# Fitting a helical minibinder to a winged helix-turn-helix regulator

The surface of a helix poses a mixed chemical problem. Greasy side chains that favor burial sit beside charged and polar ones that favor water, and a binder has to cover the first kind without stranding the second. Here that surface belongs to a winged helix-turn-helix transcriptional regulator from a Candidatus Woesearchaeota archaeon, and the binder is a two-helix protein of 64 residues.

Target sequence: MINIFGKLLDRVSNLRVRVLNKRLRFEFASIRQEFEEHLQAINENTNEIASNYEYTCELESKLDKLSERVEQIQMHLTESGVSITKRDKFDVKRLNRREQEVFLVIYTLEEEKGSVTYSDIAAKLNISEHLASSYVTSLIEKGVPIMKRYVHSKPYLRLDPEFKTLQTKENILQLSLQEFGF

Starting binder: GIQENQKKVEEKLQIVADLIDKAKAADGGTAVKILEIIGEIKFQIRVLLFQIRLDQREQARRNQ

Predicted starting complex, target first:
Amino acid sequence: MINIFGKLLDRVSNLRVRVLNKRLRFEFASIRQEFEEHLQAINENTNEIASNYEYTCELESKLDKLSERVEQIQMHLTESGVSITKRDKFDVKRLNRREQEVFLVIYTLEEEKGSVTYSDIAAKLNISEHLASSYVTSLIEKGVPIMKRYVHSKPYLRLDPEFKTLQTKENILQLSLQEFGF
Amino acid sequence: GIQENQKKVEEKLQIVADLIDKAKAADGGTAVKILEIIGEIKFQIRVLLFQIRLDQREQARRNQ
């Protein structure tokens, strides 16, 4: 009698352990599969980022090569007596890397929405508003004609329209992407 | 996104290359006008490349 109950309890206990072990193995395998899928996605993202970086470098190299060809034409025209005179209305000093980035942010955002705040610059470059303000001050001191207009005590930035035209046509700031620290 | 802007840059680079060939074949006055158009397109390319570089920095940061 006791032997029969003891054998039954042993069978039930063995079944419970086997079921638990199968469930645990399944749960660990499922977790492992999810982890491996996340690692695969991270690897694929990393490879895509590297590929996009390399392609951007190729595009930059193509621009440099075309720019050399343009310079050859400009030199030929000058030697042939054709005047390529640009008006030097703005006296602008050379910009460092961060100043060029801030200028390009101001230019881009002004084209998109008409005016630019320090908050806009800070968000775009992932810097503080204080640092953005310091860079704008440096740009103004270097001769970049940034106009400030206050609306409800908040400064809004715009570029002188004539300066924008000259920068677009003649690259008077001599912007270079190699100095962006990519 | 990044790929869309890269495509725009490649298209504009081809336009610049074509305009360079036209400027070589043109008389001096026409060549100057073509060079001005090239300058405008080159600036557009520089802005696009800057936007791509910013987006790449953000993409790399999120993938950490």
């Amino acid at each position: 009698m006791i032997n029969i109950f003891g054998k039954l309890l042993d069978r039930v206990s063995n079944l419970r352990v086997r079921v638990l072990n199968k469930r645990l193995r399944f749960e660990f395998a499922s977790i492992r599969q999810e982890f491996e899928e996340h690692l695969q996605a991270i690897n694929e993202n990393t490879n895509e980022i590297a590929s996009n970086y390399e392609y951007t470098c190729e595009l930059e190299s193509k621009l440099d090569k075309l720019s050399e060809r343009v310079e050859q034409i400009q030199m030929h025209l000058t030697e042939s007596g054709v005047s390529i005179t640009k008006r030097d209305k703005f006296d602008v000093k050379r910009l460092n890397r961060r100043e060029q980035e801030v200028f390009l942010v101001i230019y881009t955002l002004e084209e998109e929405k008409g005016s630019v705040t320090y908050s806009d610059i800070a968000a775009k470059l992932n810097i503080s508003e204080h640092l953005a303000s310091s860079y704008v001050t440096s740009l103004i001191e270097k001769g970049v004609p940034i106009m400030k207009r206050y609306v409800h005590s908040k400064p809004y930035l715009r570029l002188d329209p004539e300066f924008k035209t000259l920068q677009t046509k003649e690259n008077i700031l001599q912007l270079s992407l190699q100095e962006f620290g990519f | 996104g990044i790929q869309e802007n890269q495509k725009k840059v490649e298209e504009k680079l081809q336009i610049v290359a074509d305009l360079i060939d036209k400027a070589k074949a043109a008389d001096g006055g026409t060549a100057v006008k073509i060079l001005e158009i090239i300058g405008e397109i080159k600036f557009q390319i520089r802005v696009l490349l800057f936007q791509i570089r910013l987006d790449q920095r953000e993409q790399a940061r999120r993938n950490q």

Every structure, gain, loss and tie described here is a computational estimate, not a measurement. Each design modifies the working design, meaning the best so far. Swaps are always in the binder, while three-letter names such as Leu63 belong to the target unless marked otherwise.

## Glycine 39 to asparagine, lysine 42 to leucine

In the prediction, this variant looks like a better binder than the start. On the binder's second helix, glycine hardly reaches the target, whereas asparagine hydrogen-bonds to the Lys169 backbone and rests against Glu170. Leucine gives up lysine's hydrogen bond to Ser67 and only grazes that patch. Either swap could be responsible, and both carry forward.

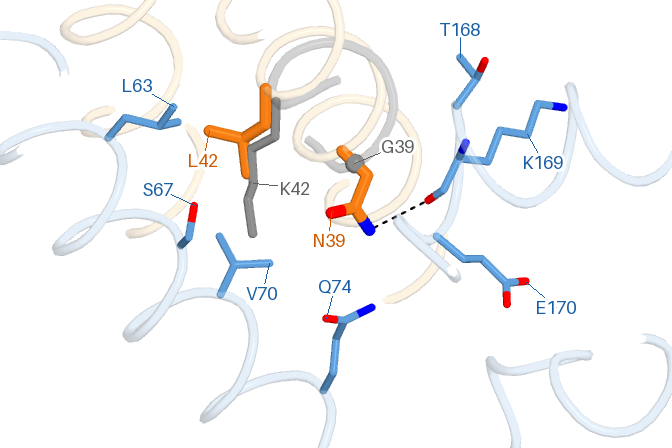
Glycine 39 to asparagine and lysine 42 to leucine near Ser67 and Lys169, with old side chains gray, new ones orange and target residues blue. Dashes in these pictures mark polar contacts in a single prediction; only those that persist from model to model count as bonds in the text.

## Leucine 42 to histidine, valine 47 to methionine

Introducing these swaps is expected to leave binding intact. Histidine hydrogen-bonds to Ser67 and the Leu175 backbone, but binder Arg46 loses its own bond to Ser67. Methionine meets Tyr107, where valine meets Thr108. The trades may cancel, and the working design stays.

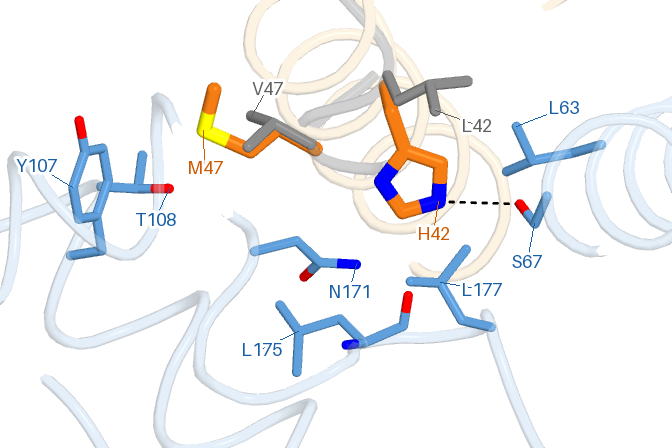
Leucine 42 to histidine and valine 47 to methionine, with Ser67, Tyr107 and Leu175.

## Arginine 53 to tyrosine

With tyrosine in place, predicted binding falls. The ring hydrogen-bonds to Arg97 and touches Phe180 and Phe182, but cannot replace arginine's salt bridge to Glu60. Binder Arg57 also loses its bridge to Glu101. These acidic residues seem to favor positive partners, so arginine stays.

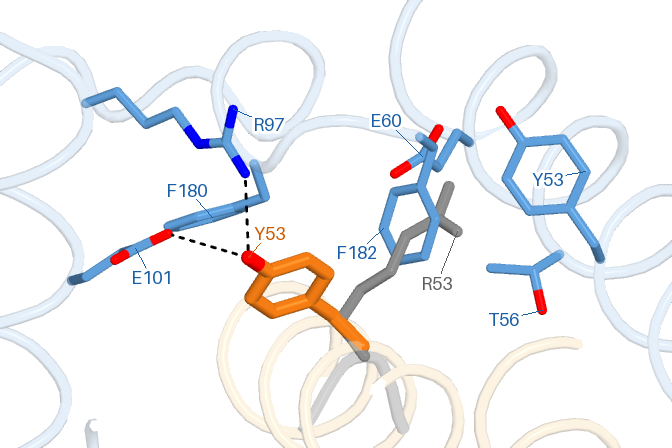
Arginine 53 to tyrosine, with Glu60, Arg97 and Phe182.

## Leucine 13 to glutamine, glutamine 56 to phenylalanine

With this pair, the modelled binder appears to hold the target more tightly. On the first helix, glutamine 13 keeps leucine's contacts with Lys62 and Leu66, leaves Leu63 and hydrogen-bonds to the Leu59 backbone. On the second, phenylalanine exchanges hydrogen bonds to Asn52 and Thr56 for packing across Ile49, Asn52, Tyr53 and Thr56. Both swaps join the working design, their separate contributions unresolved.

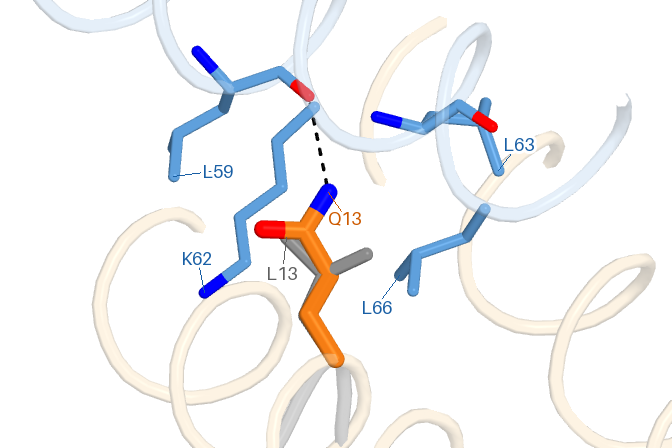
Leucine 13 to glutamine, with Leu59, Lys62 and Leu66.

## Valine 16 to glutamate, alanine 23 to glutamate

A note on these first-helix swaps: computed binding goes down. Glutamate 16 inherits valine's contact with Leu66, and glutamate 23 presses on Ile73, which alanine only brushes. Holding charges against greasy residues probably costs favorable interactions with water. Neither is kept.

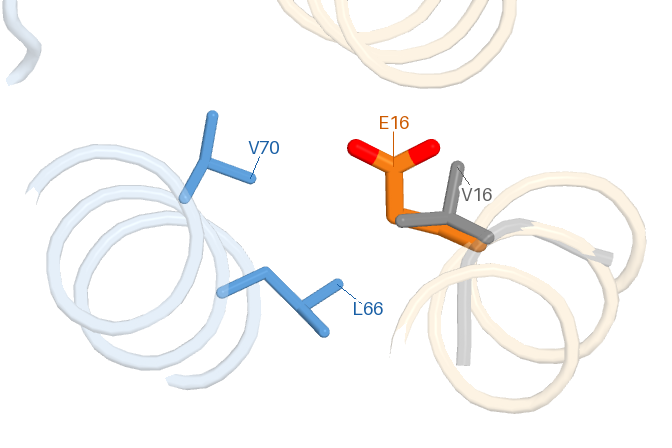
Valine 16 to glutamate beside Leu66 and Val70.

## Leucine 35 to tyrosine, asparagine 39 to tyrosine

The double tyrosine variant is predicted to be a worse binder than the working design. Both rings reach Val70 and hydrogen-bond to Gln74, but asparagine's bond to the Lys169 backbone disappears. That loss, or crowding between large rings one turn apart, may outweigh the added contact. Both are dropped.

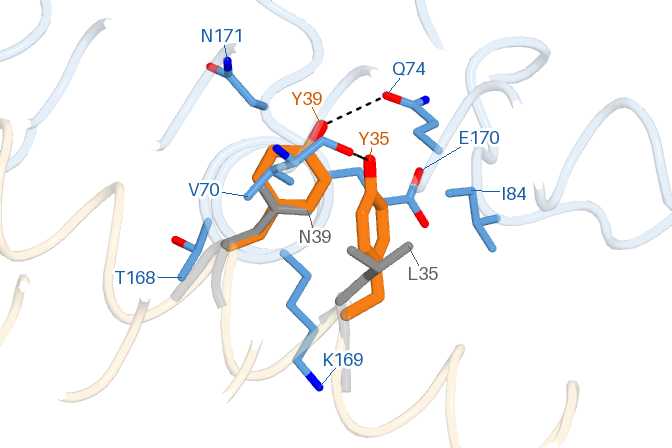
Leucine 35 to tyrosine and asparagine 39 to tyrosine, with Val70, Gln74 and Lys169.

## Glutamine 6 to histidine

Introducing histidine leaves predicted binding unchanged. Like glutamine, it lies against Tyr55 and Leu59 and hydrogen-bonds to Thr56, though a backbone bond to Asn52 becomes simple packing. It seems a fair substitute, but the working design keeps glutamine.

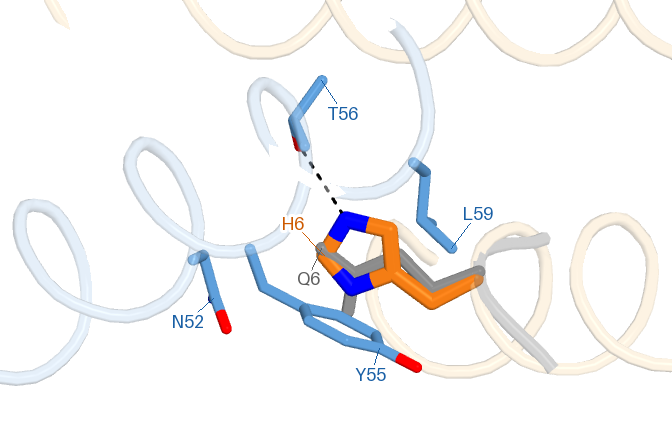
Glutamine 6 to histidine, with Asn52, Tyr55 and Thr56.

## Glutamine 3 to proline, phenylalanine 56 to glutamine

With both in place, modelled binding stays level. Position 3, near the binder's tip, has little contact to lose. Glutamine 56 recovers its hydrogen bonds to Thr56 and the Asn52 backbone, perhaps offsetting the ring's lost packing. Neither swap carries forward.

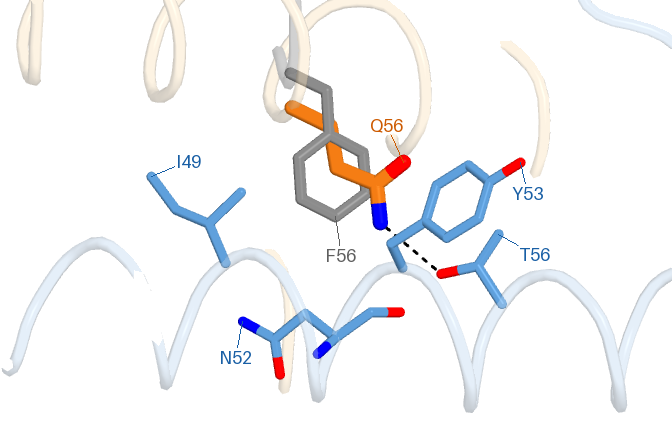
Phenylalanine 56 to glutamine, with Ile49, Asn52, Tyr53 and Thr56.

## Glutamate 40 to tryptophan, phenylalanine 56 to glycine

With these swaps, the binder is expected to bind less tightly. Tryptophan preserves the backbone-to-backbone hydrogen bond with Thr168 but loses touch with Lys169. Glycine offers neither packing nor side-chain hydrogen bonds, and it tends to loosen helices. It is a plausible cause, though tryptophan may contribute, and both are discarded.

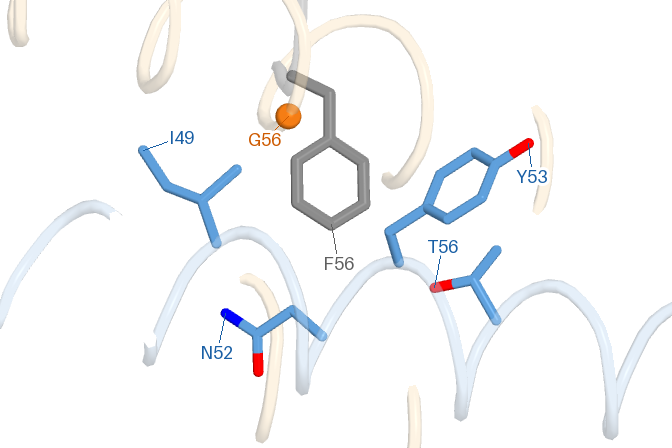
Phenylalanine 56 to glycine, with Asn52, Tyr53 and Thr56.

## Leucine 35 to glutamate, phenylalanine 56 to glutamine

For this pair, predicted binding stays put. Glutamate keeps leucine's contact with Gln74 but lets go of Ile73, while glutamine again hydrogen-bonds to Asn52 and Thr56. This second tie without phenylalanine hints that glutamine 13 matters to the earlier gain, although companion swaps blur both comparisons. The working design stands.

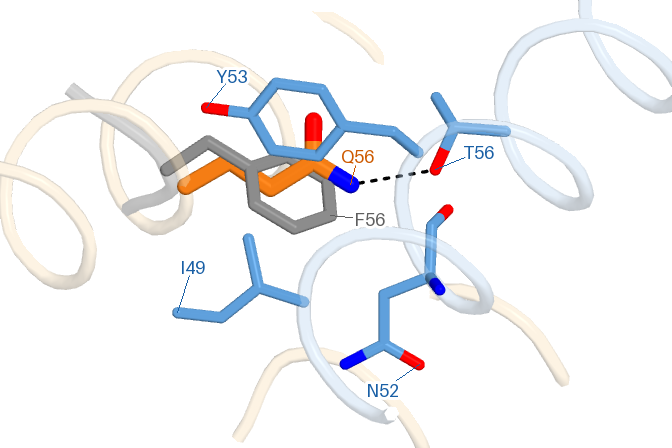
Phenylalanine 56 to glutamine beside Asn52, Tyr53 and Thr56.

## Isoleucine 52 to serine

The serine variant looks like a better binder in the prediction. Isoleucine sits against Thr56, which serine scarcely reaches, so the local contact does not explain the gain. A smaller side chain may let the helices settle: binder Glu10, Leu42 and Gln59 gain packing against target Tyr55, Leu63 and Ile49, respectively. Serine joins the working design.

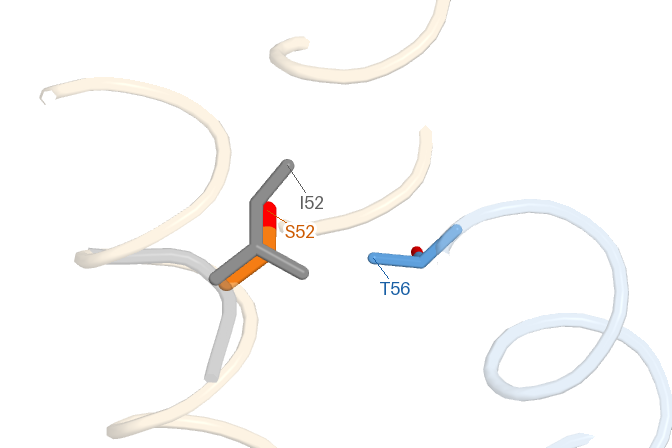
Isoleucine 52 to serine beside Thr56.

## Alanine 31 to valine, isoleucine 45 to valine

Introducing these valines is expected to lower binding. Valine 31 reaches Leu77 more fully than alanine, and valine 45 still meets Leu63. Elsewhere, binder Lys24, Leu35 and Leu42 lose contact with target Ile73, Gln74 and Val70, suggesting a disturbed fit along that helix. Neither valine is kept.

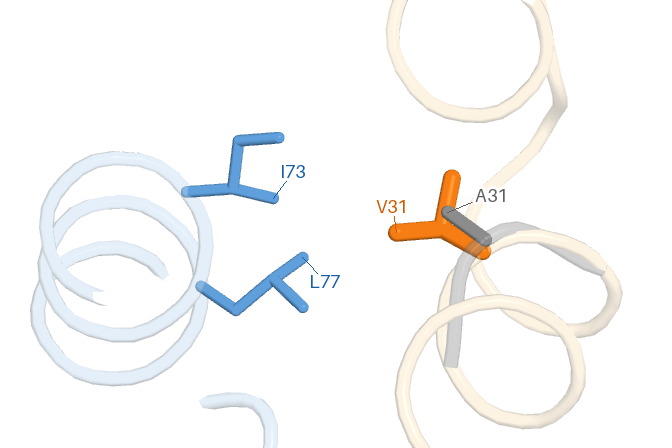
Alanine 31 to valine, with Ile73 and Leu77.

## Leucine 49 to proline

With proline in place, computed binding falls sharply. Leucine nestles against Leu59, Glu60 and Leu63, whereas proline makes no lasting contact, and binder Arg53 loses its salt bridge to Glu60. Lacking a backbone amide hydrogen, proline probably distorts the second helix too. Leucine stays.

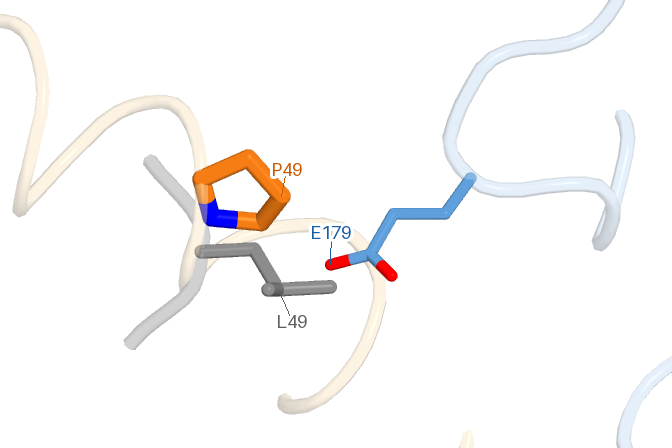
Leucine 49 to proline, with the old binder overlaid on the new pose and Glu179 drawn.

## Glutamate 36 to aspartate, arginine 53 to glycine

With these changes, the modelled binder appears to bind far less tightly. The shorter aspartate nearly loses Lys169, and glycine removes both the Glu60 salt bridge and a hydrogen bond to target Tyr53. The swaps are not separated, but the earlier tyrosine result supports losing arginine as a cause. Both are dropped.

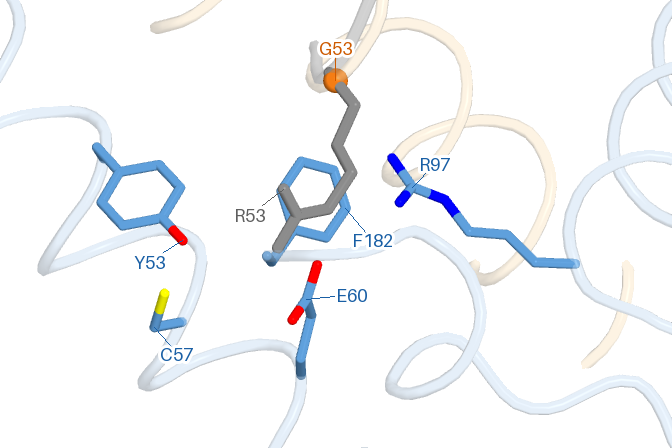
Arginine 53 to glycine, with target Tyr53, Glu60 and Arg97.

## Valine 9 to leucine, valine 32 to isoleucine

A note on these larger side chains: predicted binding goes down. Leucine meets Leu59 as valine does, and isoleucine adds Val82 to an existing contact with Ser83. Binder Gln13 slips off Lys62, but the contacts offer no clear explanation. Both valines stay.

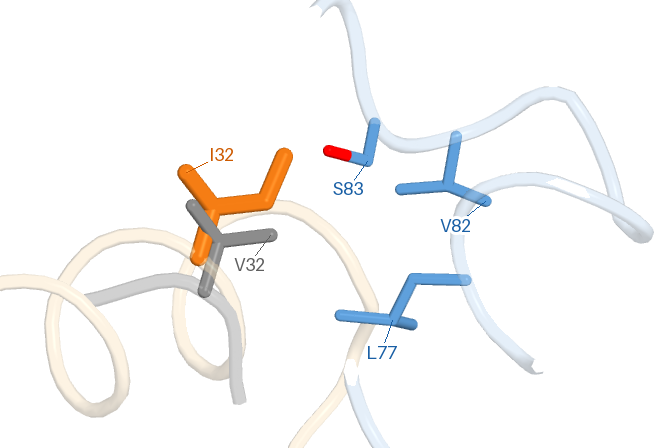
Valine 32 to isoleucine, with Leu77, Val82 and Ser83.

## What this target wants

The best design overall combines leucine 13 to glutamine, glycine 39 to asparagine, lysine 42 to leucine, isoleucine 52 to serine and glutamine 56 to phenylalanine. It is predicted to bind far better than the start, with a confidently modelled interface.

Final binder: GIQENQKKVEEKQQIVADLIDKAKAADGGTAVKILEIINEILFQIRVLLFQSRLDFREQARRNQ

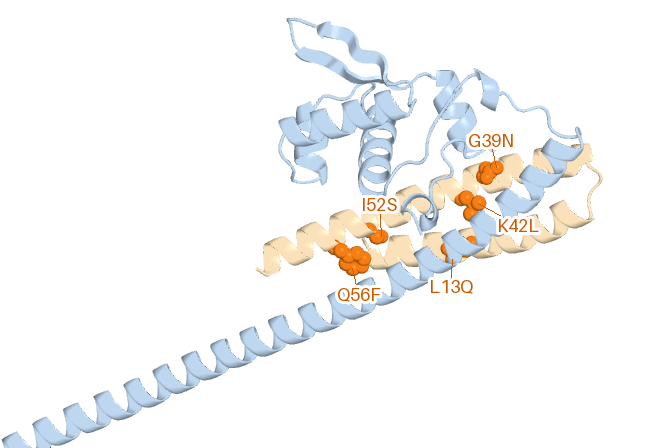
The final complex, with the target pale blue, the binder pale orange and side chains that differ from the start as orange spheres.

The predictions favor an unbroken second helix, with leucine at binder position 49 against Leu59 and Leu63, and arginine at 53 paired with Glu60. Binder Phe43 and Phe50 cover the patch around Leu104, while binder Arg46 and Arg57 engage target Ser67 and Glu101, though no swap tests these four.

Neutral polar side chains that reach the target's backbone, glutamine at 13 and asparagine at 39, feature in the favored designs, and small serine is preferred to isoleucine at 52. Position 6 accepts glutamine or histidine. Judging from paired swaps, 42 accepts leucine or histidine, and 56 phenylalanine or glutamine.

The predictions argue against proline at 49 and against giving up arginine at 53. Paired swaps also caution against glycine at 56, glutamates facing Leu66 and Ile73 from the first helix, and tyrosines at both 35 and 39, where more contact comes with weaker predicted binding.